The target is the RNase NYN domain of the human probable ribonuclease ZC3H12B.

Target sequence: LRPVVIDGSNVAMSHGNKEEFSCRGIQLAVDWFLDKGHKDITVFVPAWRKEQSRPDAPITDQDILRKLEKEKILVFTPSRRVQGRRVVCYDDRFIVKLAFDSDGIIVSNDNYRDLQVEKPEWKKFIEERLLMYSFVNDKFMPPDDPLGRHGPSLEN

Starting minibinder sequence: SPYDDDDIAQIIEVYREMYAELRANVGGSPRGQLLLRIFREVFEEYLAEVRREGAEAERAEAANQ

Computed backbone of the complex, before any changes:
């Protein structure tokens, strides 16, 4: 099975209907891949998501992030305020680079267009290895065909 | 506005703190070593861009004098 790299912000916001960062959505996606027998699963989430929930950046079930980090599934990307500025190392680069270097797949509904332009060697990789998905309430629903007829093949 | 030298020093310190935390959490497995390499490479690219922007701003300022 290919390594699975999950865009944590994309999944959490999708489950939260683009209104809140729903950490439950991340757990649901991780559990789907675990139930399919995947062992190499990495979730990237910006470290600032560990900050207290705010009305302009609401987050739910935040304890899930540390739980998944302890299980060695979730990795926080650099993000912190320095003298009133947010230091952000773009998590989309972590996602795509790890998937590319590990011959894995990317779980996201973002197609990373600006990265495709900046790094043309990633364009074909993203086009072939991006696994889009939907949520119906608490059901994580990637394409029905795991052999890649409606998305990337999960088998190497 | 571009980050100054003090901003860059703090960015580097944030990186060092988060890299140390990552190293402690992932261990020495092949996957852990890959994650550490990715972390370093992505951050080095970010830092180079921040420095490049500062150098461009300094050249533009000098040309206006």
């Amino acid at each position: 099975l290919r390594p699975v790299v999950i865009d944590g912000s994309n999944v959490a916001m999708s489950h939260g209907n683009k209104e809140e960062f729903s950490c439950r959505g991340i757990q649901l996606a991780v559990d789907w891949f675990l139930d399919k027998g995947h062992k190499d699963i990495t979730v990237f989430v910006p470290a600032w998501r560990k900050e207290q929930s705010r009305p302009d950046a609401p987050i739910t079930d935040q304890d899930i992030l540390r739980k998944l980090e302890k299980e060695k599934i979730l990795v926080f990307t650099p993000s912190r305020r320095v003298q009133g500025r947010r230091v952000v190392c773009y998590d989309d680069r972590f996602i795509v680079k790890l998937a590319f270097d590990s011959d894995g797949i990317i779980v996201s509904n973002d197609n990373y267009r600006d990265l495709q332009v900046e790094k043309p060697e990633w364009k074909k990789f993203i086009e072939e290895r991006l696994l889009m998905y939907s949520f119906v309430n608490d059901k994580f629903m990637p394409p029905d065909d795991p052999l890649g007829r409606h998305g990337p093949s999960l088998e190497n | 506005s571009p980050y100054d030298d003090d901003d860059i020093a703090q960015i580097i310190e944030v990186y060092r703190e988060m890299y140390a935390e990552l190293r402690a959490n992932v261990g020495g497995s092949p996957r852990g070593q890959l994650l550490l390499r990715i972390f370093r490479e992505v951050f080095e690219e970010y830092l180079a861009e921040v420095r490049r922007e500062g150098a461009e701003a300094e050249r533009a300022e000098a040309a206006n004098q």

However plausible, all structures and binding effects described here are computed, not measured.

## Candidate 1: V42L

Binder Val42, in helix 2, rests against target Arg93 and Phe94. When the V42L variant is set against the starting design, their predicted binding is about equal. Leucine also reaches target Cys89 and Lys97, but the pose shifts and binder Met18 loses contacts, which may offset the gain. The starting sequence remains the working design.

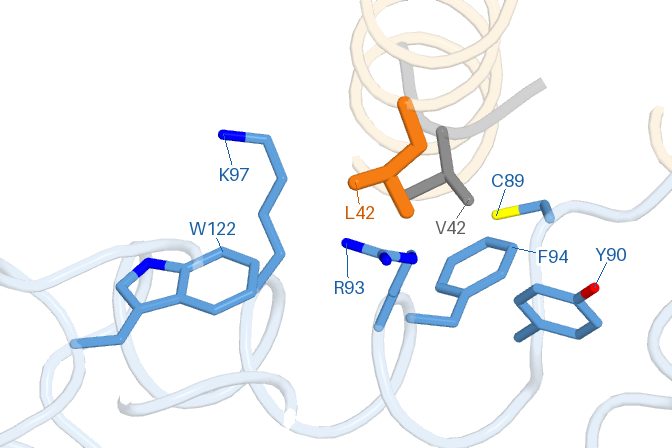
V42L near target Cys89, Arg93, Phe94 and Lys97, with the old side chain gray, the new one orange and target residues blue. Throughout, dashed lines are the polar contacts of just the one model drawn; a bond that most other predictions lack is treated as absent in the text.

## Candidate 2: V14Q, L22V, N25S

In binder helix 1, Val14 lies against target Arg80, Leu22 grazes Val75, and Asn25 makes a backbone hydrogen bond to Lys72. With V14Q, L22V and N25S, predicted binding goes down. The new residues keep those contacts, but binder Glu21 loses its salt bridge to target Arg66, and binder Arg31 its hydrogen bond to the target Ile41 backbone. These indirect losses may contribute, though no single substitution can be blamed.

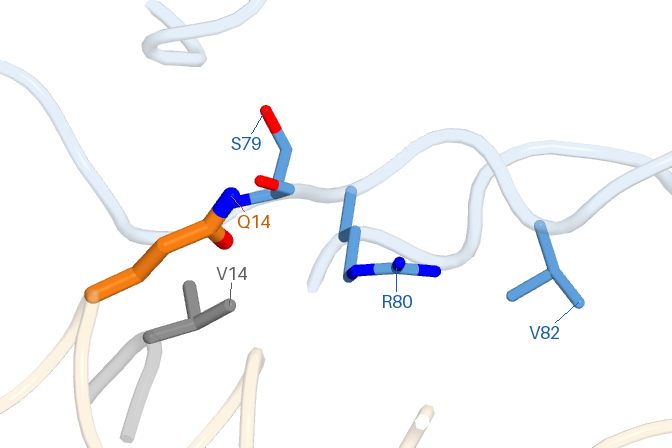
V14Q beside target Ser79, Arg80 and Val82.

## Candidate 3: R16E, N25Q

R16E reverses a binder charge that has no stable partner on the target, while N25Q lengthens the residue bonded to target Lys72. The modelled interaction is essentially undisturbed in strength. Gln25 meets target Glu69, Val75 and Phe76 and hydrogen-bonds to the Phe76 backbone. However, the pose moves and binder Met18 leaves Phe76, suggesting an exchange of contacts. Neither substitution is kept.

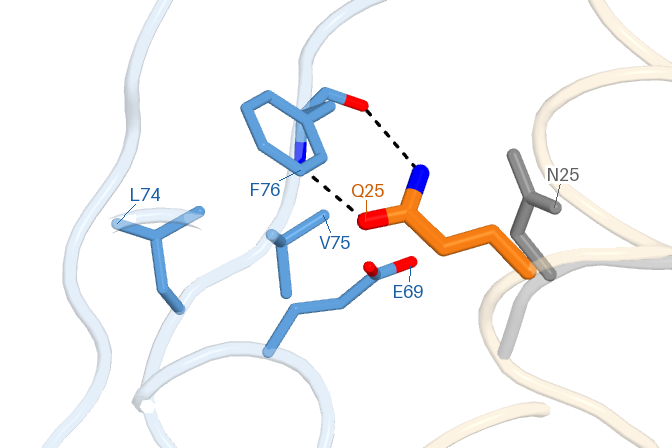
N25Q near target Glu69, Val75 and Phe76, with the old binder superposed on the new pose.

## Candidate 4: I38V, V42L

Binder Ile38 touches target Phe94, Lys97, Leu98 and Asp101, and Val42 touches Arg93 and Phe94. One would expect the I38V, V42L variant to bind about as tightly as the working design. Val38 gives up target Asp101, while Leu42 adds Cys89 and Lys97. Shortening one side chain and lengthening its neighbor may simply redistribute the packing, and the pair is set aside.

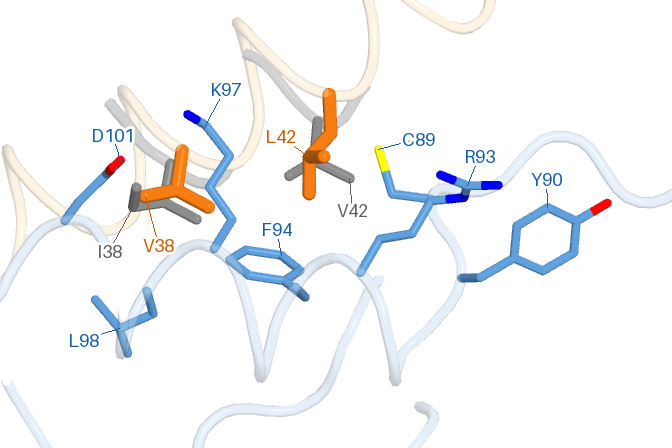
I38V and V42L facing target Cys89, Arg93, Phe94, Lys97, Leu98 and Asp101.

## Candidate 5: V14A

V14A trims the binder residue lying against target Arg80. Compared with the working design, its computed binding is slightly inferior. Alanine still touches Arg80, but binder Met18 loses target Ala47, Phe76 and Thr77. Neutral candidates show the same losses, so the contacts do not clearly explain the decline.

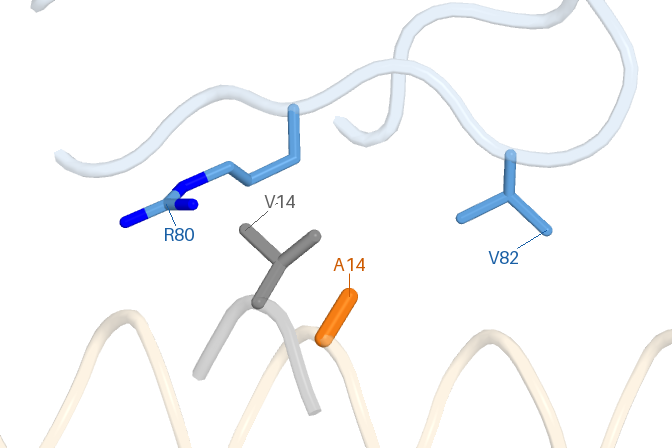
V14A beside target Arg80 and Val82.

## Candidate 6: I38V

I38V alone shortens the binder side chain that spans target Phe94, Lys97, Leu98 and Asp101. Predicted binding goes up, and this becomes the working design. Valine keeps all but Asp101, and binder Val42 now reaches target Lys97. Withdrawing a nonpolar group from a carboxylate may help the helix settle, although candidate 4 suggests that the benefit depends on the surrounding residues.

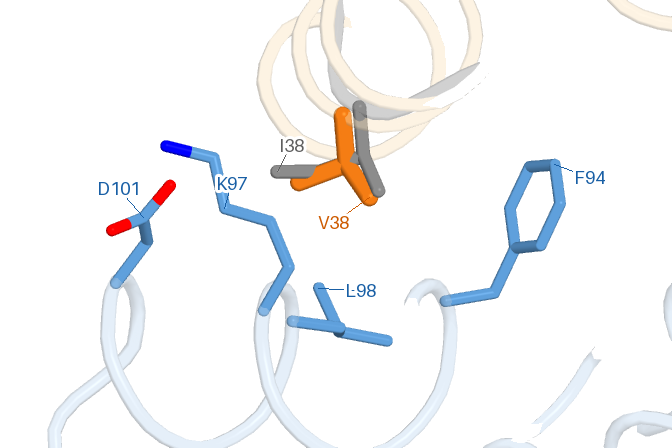
I38V against target Phe94, Lys97, Leu98 and Asp101.

## Candidate 7: N25Q

Binder Asn25 has a backbone hydrogen bond to target Lys72. N25Q leaves the predicted strength of the interaction much as it was. Glutamine again contacts target Glu69, Val75 and Phe76, bonding to the Phe76 backbone. In the shifted pose, binder Asp7 loses target Val82 and Gln83, possibly cancelling the benefit. The working design keeps Asn25.

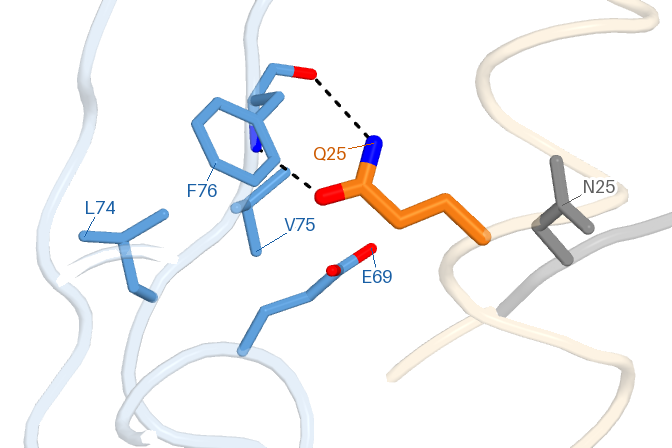
N25Q beside target Glu69, Leu74, Val75 and Phe76, with the old binder overlaid on the new pose.

## Candidate 8: P2Y

P2Y replaces a proline near the binder's N terminus that only brushes target Arg85. The variant is expected to bind about as tightly as the working design and is not retained. Tyrosine finds no lasting contact, so its ring probably adds nothing to the interface.

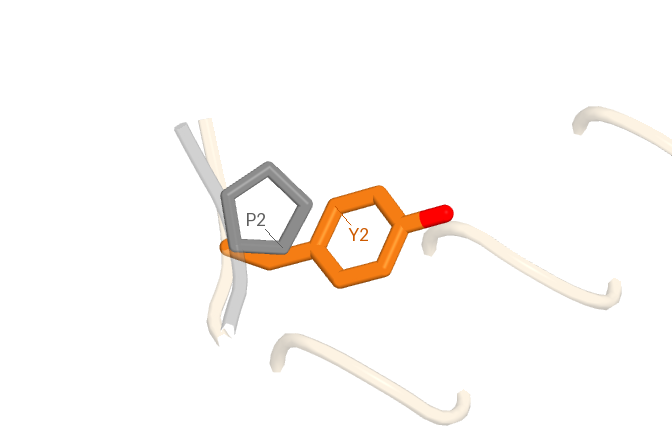
P2Y, with no target residue near enough to be drawn.

## Candidate 9: V14A

V14A again shortens the binder residue against target Arg80, now with Val38 present. Set against the working design, the variant is slightly inferior in predicted binding. Ala14 still meets Arg80, while binder Arg37 loses its salt bridge to target Asp101. In this setting, alanine may cover the aliphatic stem of Arg80 less well than valine.

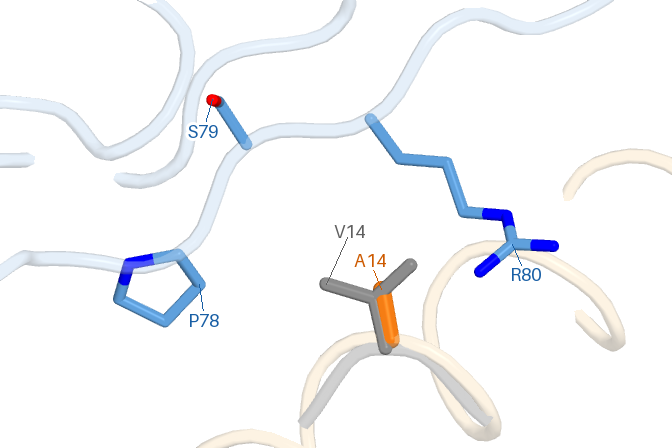
V14A near target Pro78, Ser79 and Arg80.

## Candidate 10: N25Q, V42L

Binder Asn25 bonds to target Lys72, and Val42 sits against target Arg93, Phe94 and Lys97. With N25Q and V42L together, modelled binding rises slightly, and both enter the working design. Gln25 engages target Glu69, Val75 and Phe76, including the Phe76 backbone, while Leu42 keeps valine's partners. The pose shifts, bringing binder Val14 onto target Val82 and Val87. Neither substitution helps separately, so they may favor this pose jointly.

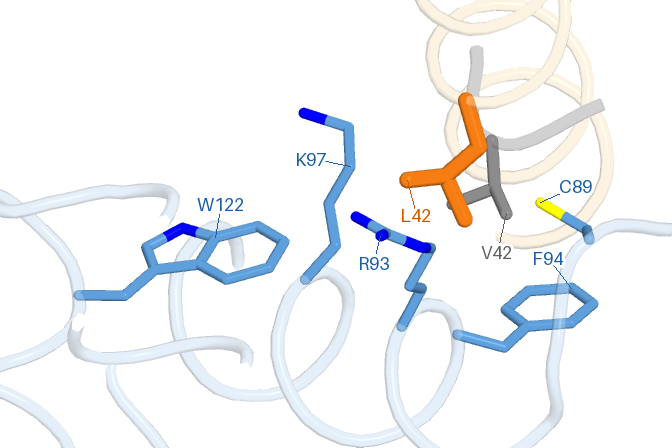
V42L among target Cys89, Arg93, Phe94 and Lys97.

## Candidate 11: Q25V, V26M, R37N

Binder Gln25 contacts target Glu69, Val75 and Phe76, Val26 touches Val75, and Arg37 pairs with Asp101. Owing to Q25V, V26M and R37N, the predicted interaction is undermined. In an altered pose, Val25 merely skims target Lys72, Met26 leans on that lysine, and Asn37 has no stable partner. Losing the hydrogen bond to Phe76 and the salt bridge plausibly matters, but the effects cannot be separated.

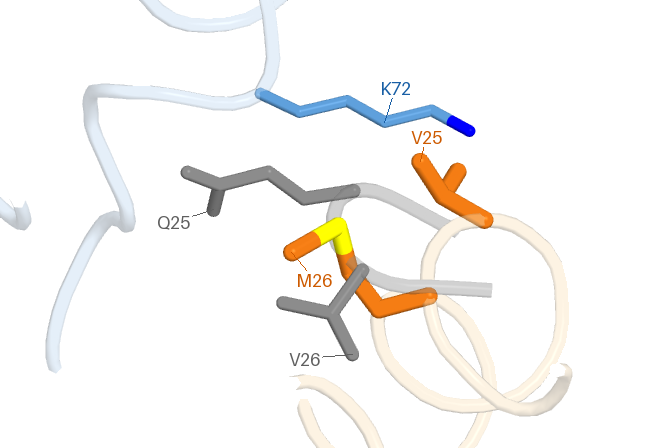
Q25V and V26M near target Lys72, with the old binder superposed on the new pose.

## Candidate 12: D7L, V14A, L35I

Binder Asp7 forms a salt bridge with target Arg85; Val14 touches Arg80, Val82 and Val87; and Leu35 touches Phe44 and Leu98. One would expect the D7L, V14A, L35I variant to bind slightly more tightly than the working design, which it replaces. Leu7 lies against target Gln83, Ala14 retains only Arg80, and Ile35 trades Phe44 for Phe94. Binder Arg31 regains links to target Asp40 and the Ile41 backbone. Since V14A alone is slightly unfavorable in earlier backgrounds, its companions may supply the gain, but neither is isolated.

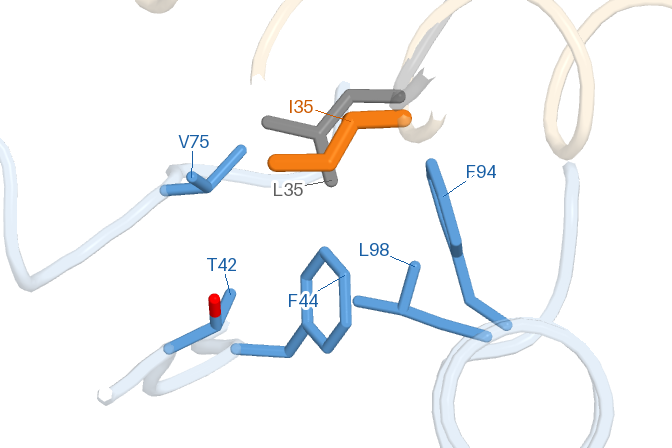
L35I among target Phe44, Val75, Phe94 and Leu98.

## Candidate 13: D4W

D4W replaces a binder aspartate with no persistent target contact. Against the working design, its computed binding is slightly superior, and it is carried forward. Trp4 only grazes target Arg85, so the contacts offer little explanation.

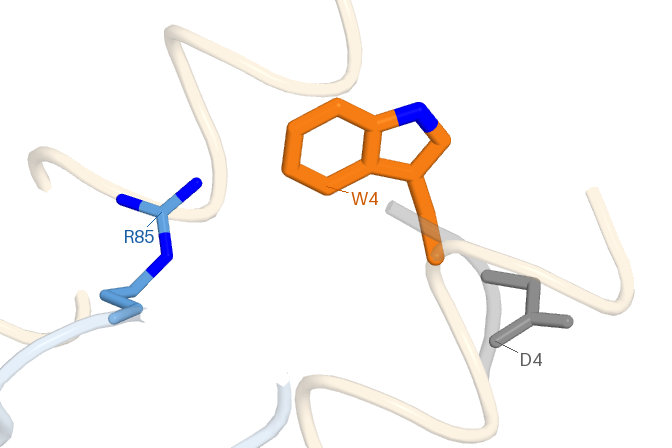
D4W near target Arg85.

## Candidate 14: D6E

D6E lengthens a binder side chain in marginal contact with target Gln83. Predicted binding stays about level, and Asp6 is kept. Glu6 remains just as peripheral, which probably explains the outcome, although binder Gln10 gains a hydrogen bond to Gln83.

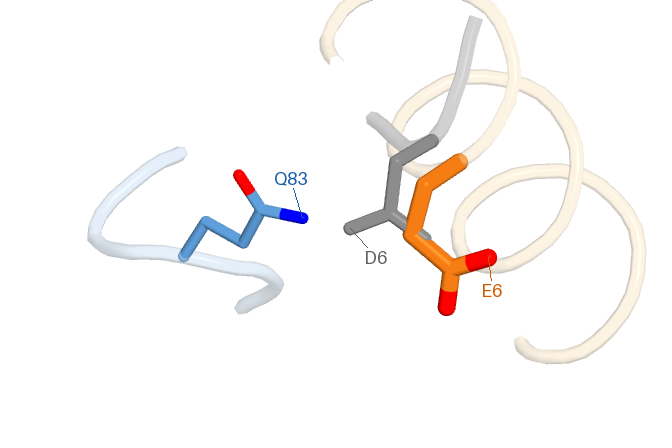
D6E beside target Gln83.

## Candidate 15: D6Q, E56A

Binder Asp6 brushes target Gln83, while binder Glu56 has no regular target partner. After D6Q and E56A, the modelled interaction is about as strong as before. Neither new residue engages the target, and binder Phe39 exchanges target Pro78 and Cys89 for Val88. Both charges appear dispensable, and the working design is unchanged.

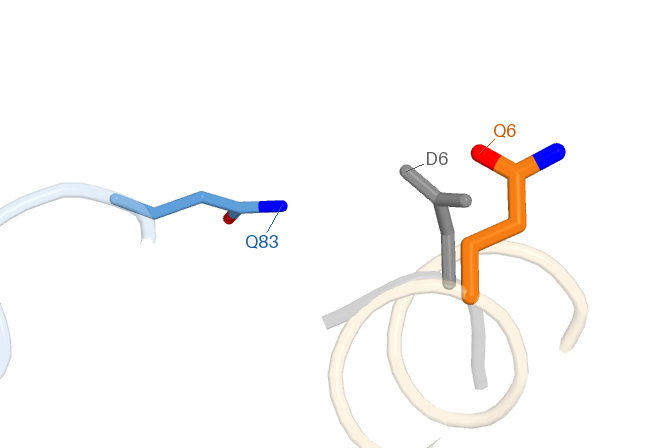
D6Q near target Gln83.

## Candidate 16: D6R, Q10E

Binder Asp6 lies at the edge of target Gln83, and Gln10 rests on target Val82. The D6R, Q10E variant is expected to bind about as tightly as the working design and is not adopted. Arg6 makes no lasting contact, while Glu10 swaps the Val82 packing for a hydrogen bond to Gln83, apparently an even trade.

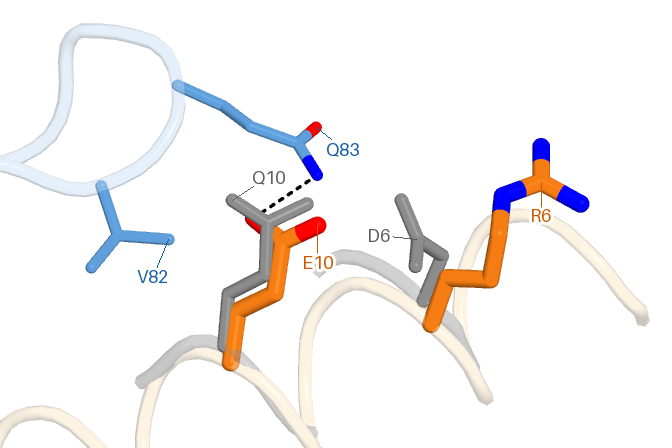
Q10E and D6R beside target Val82 and Gln83.

## Final design and target preferences

Candidate 13 ranks highest and is predicted to bind far better than the start. It carries D4W, D7L, V14A, N25Q, L35I, I38V and V42L.

Final sequence: SPYWDDLIAQIIEAYREMYAELRAQVGGSPRGQLILRVFRELFEEYLAEVRREGAEAERAEAANQ

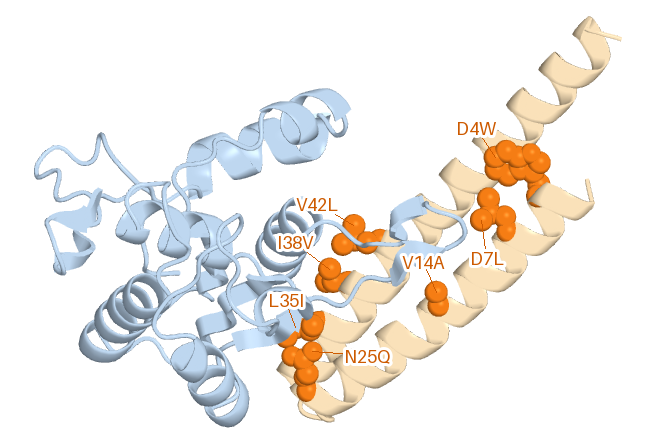
The final complex, with the target pale blue, the binder pale orange and side chains that differ from the start as orange spheres.

The predictions favor a nonpolar binder face around target Phe94 and Leu98, built from Leu22, Leu34, Ile35, Val38, Phe39 and Leu42. Position 38 suits a compact valine, while leucine at 42 helps only alongside Gln25, whose amide can reach the target Phe76 backbone. Binder Ile11 and Met18 extend the nonpolar packing across target Pro78, Val82 and Val87.

Complementary charges surround this core. Binder Arg31 engages target Asp40, Thr42 and nearby backbone groups. Binder glutamates meet the target's basic residues: Glu17 and Glu21 pair with Arg80, Glu41 with Lys97, Glu45 with Lys119, and Glu53 with Arg85.

The predictions disfavor trimming binder Val14 on its own, combining V14Q with shorter residues at 22 and 25, and replacing Gln25, Val26 and Arg37 together. They offer little reward for the changes tried at peripheral binder positions 2, 6, 16 and 56.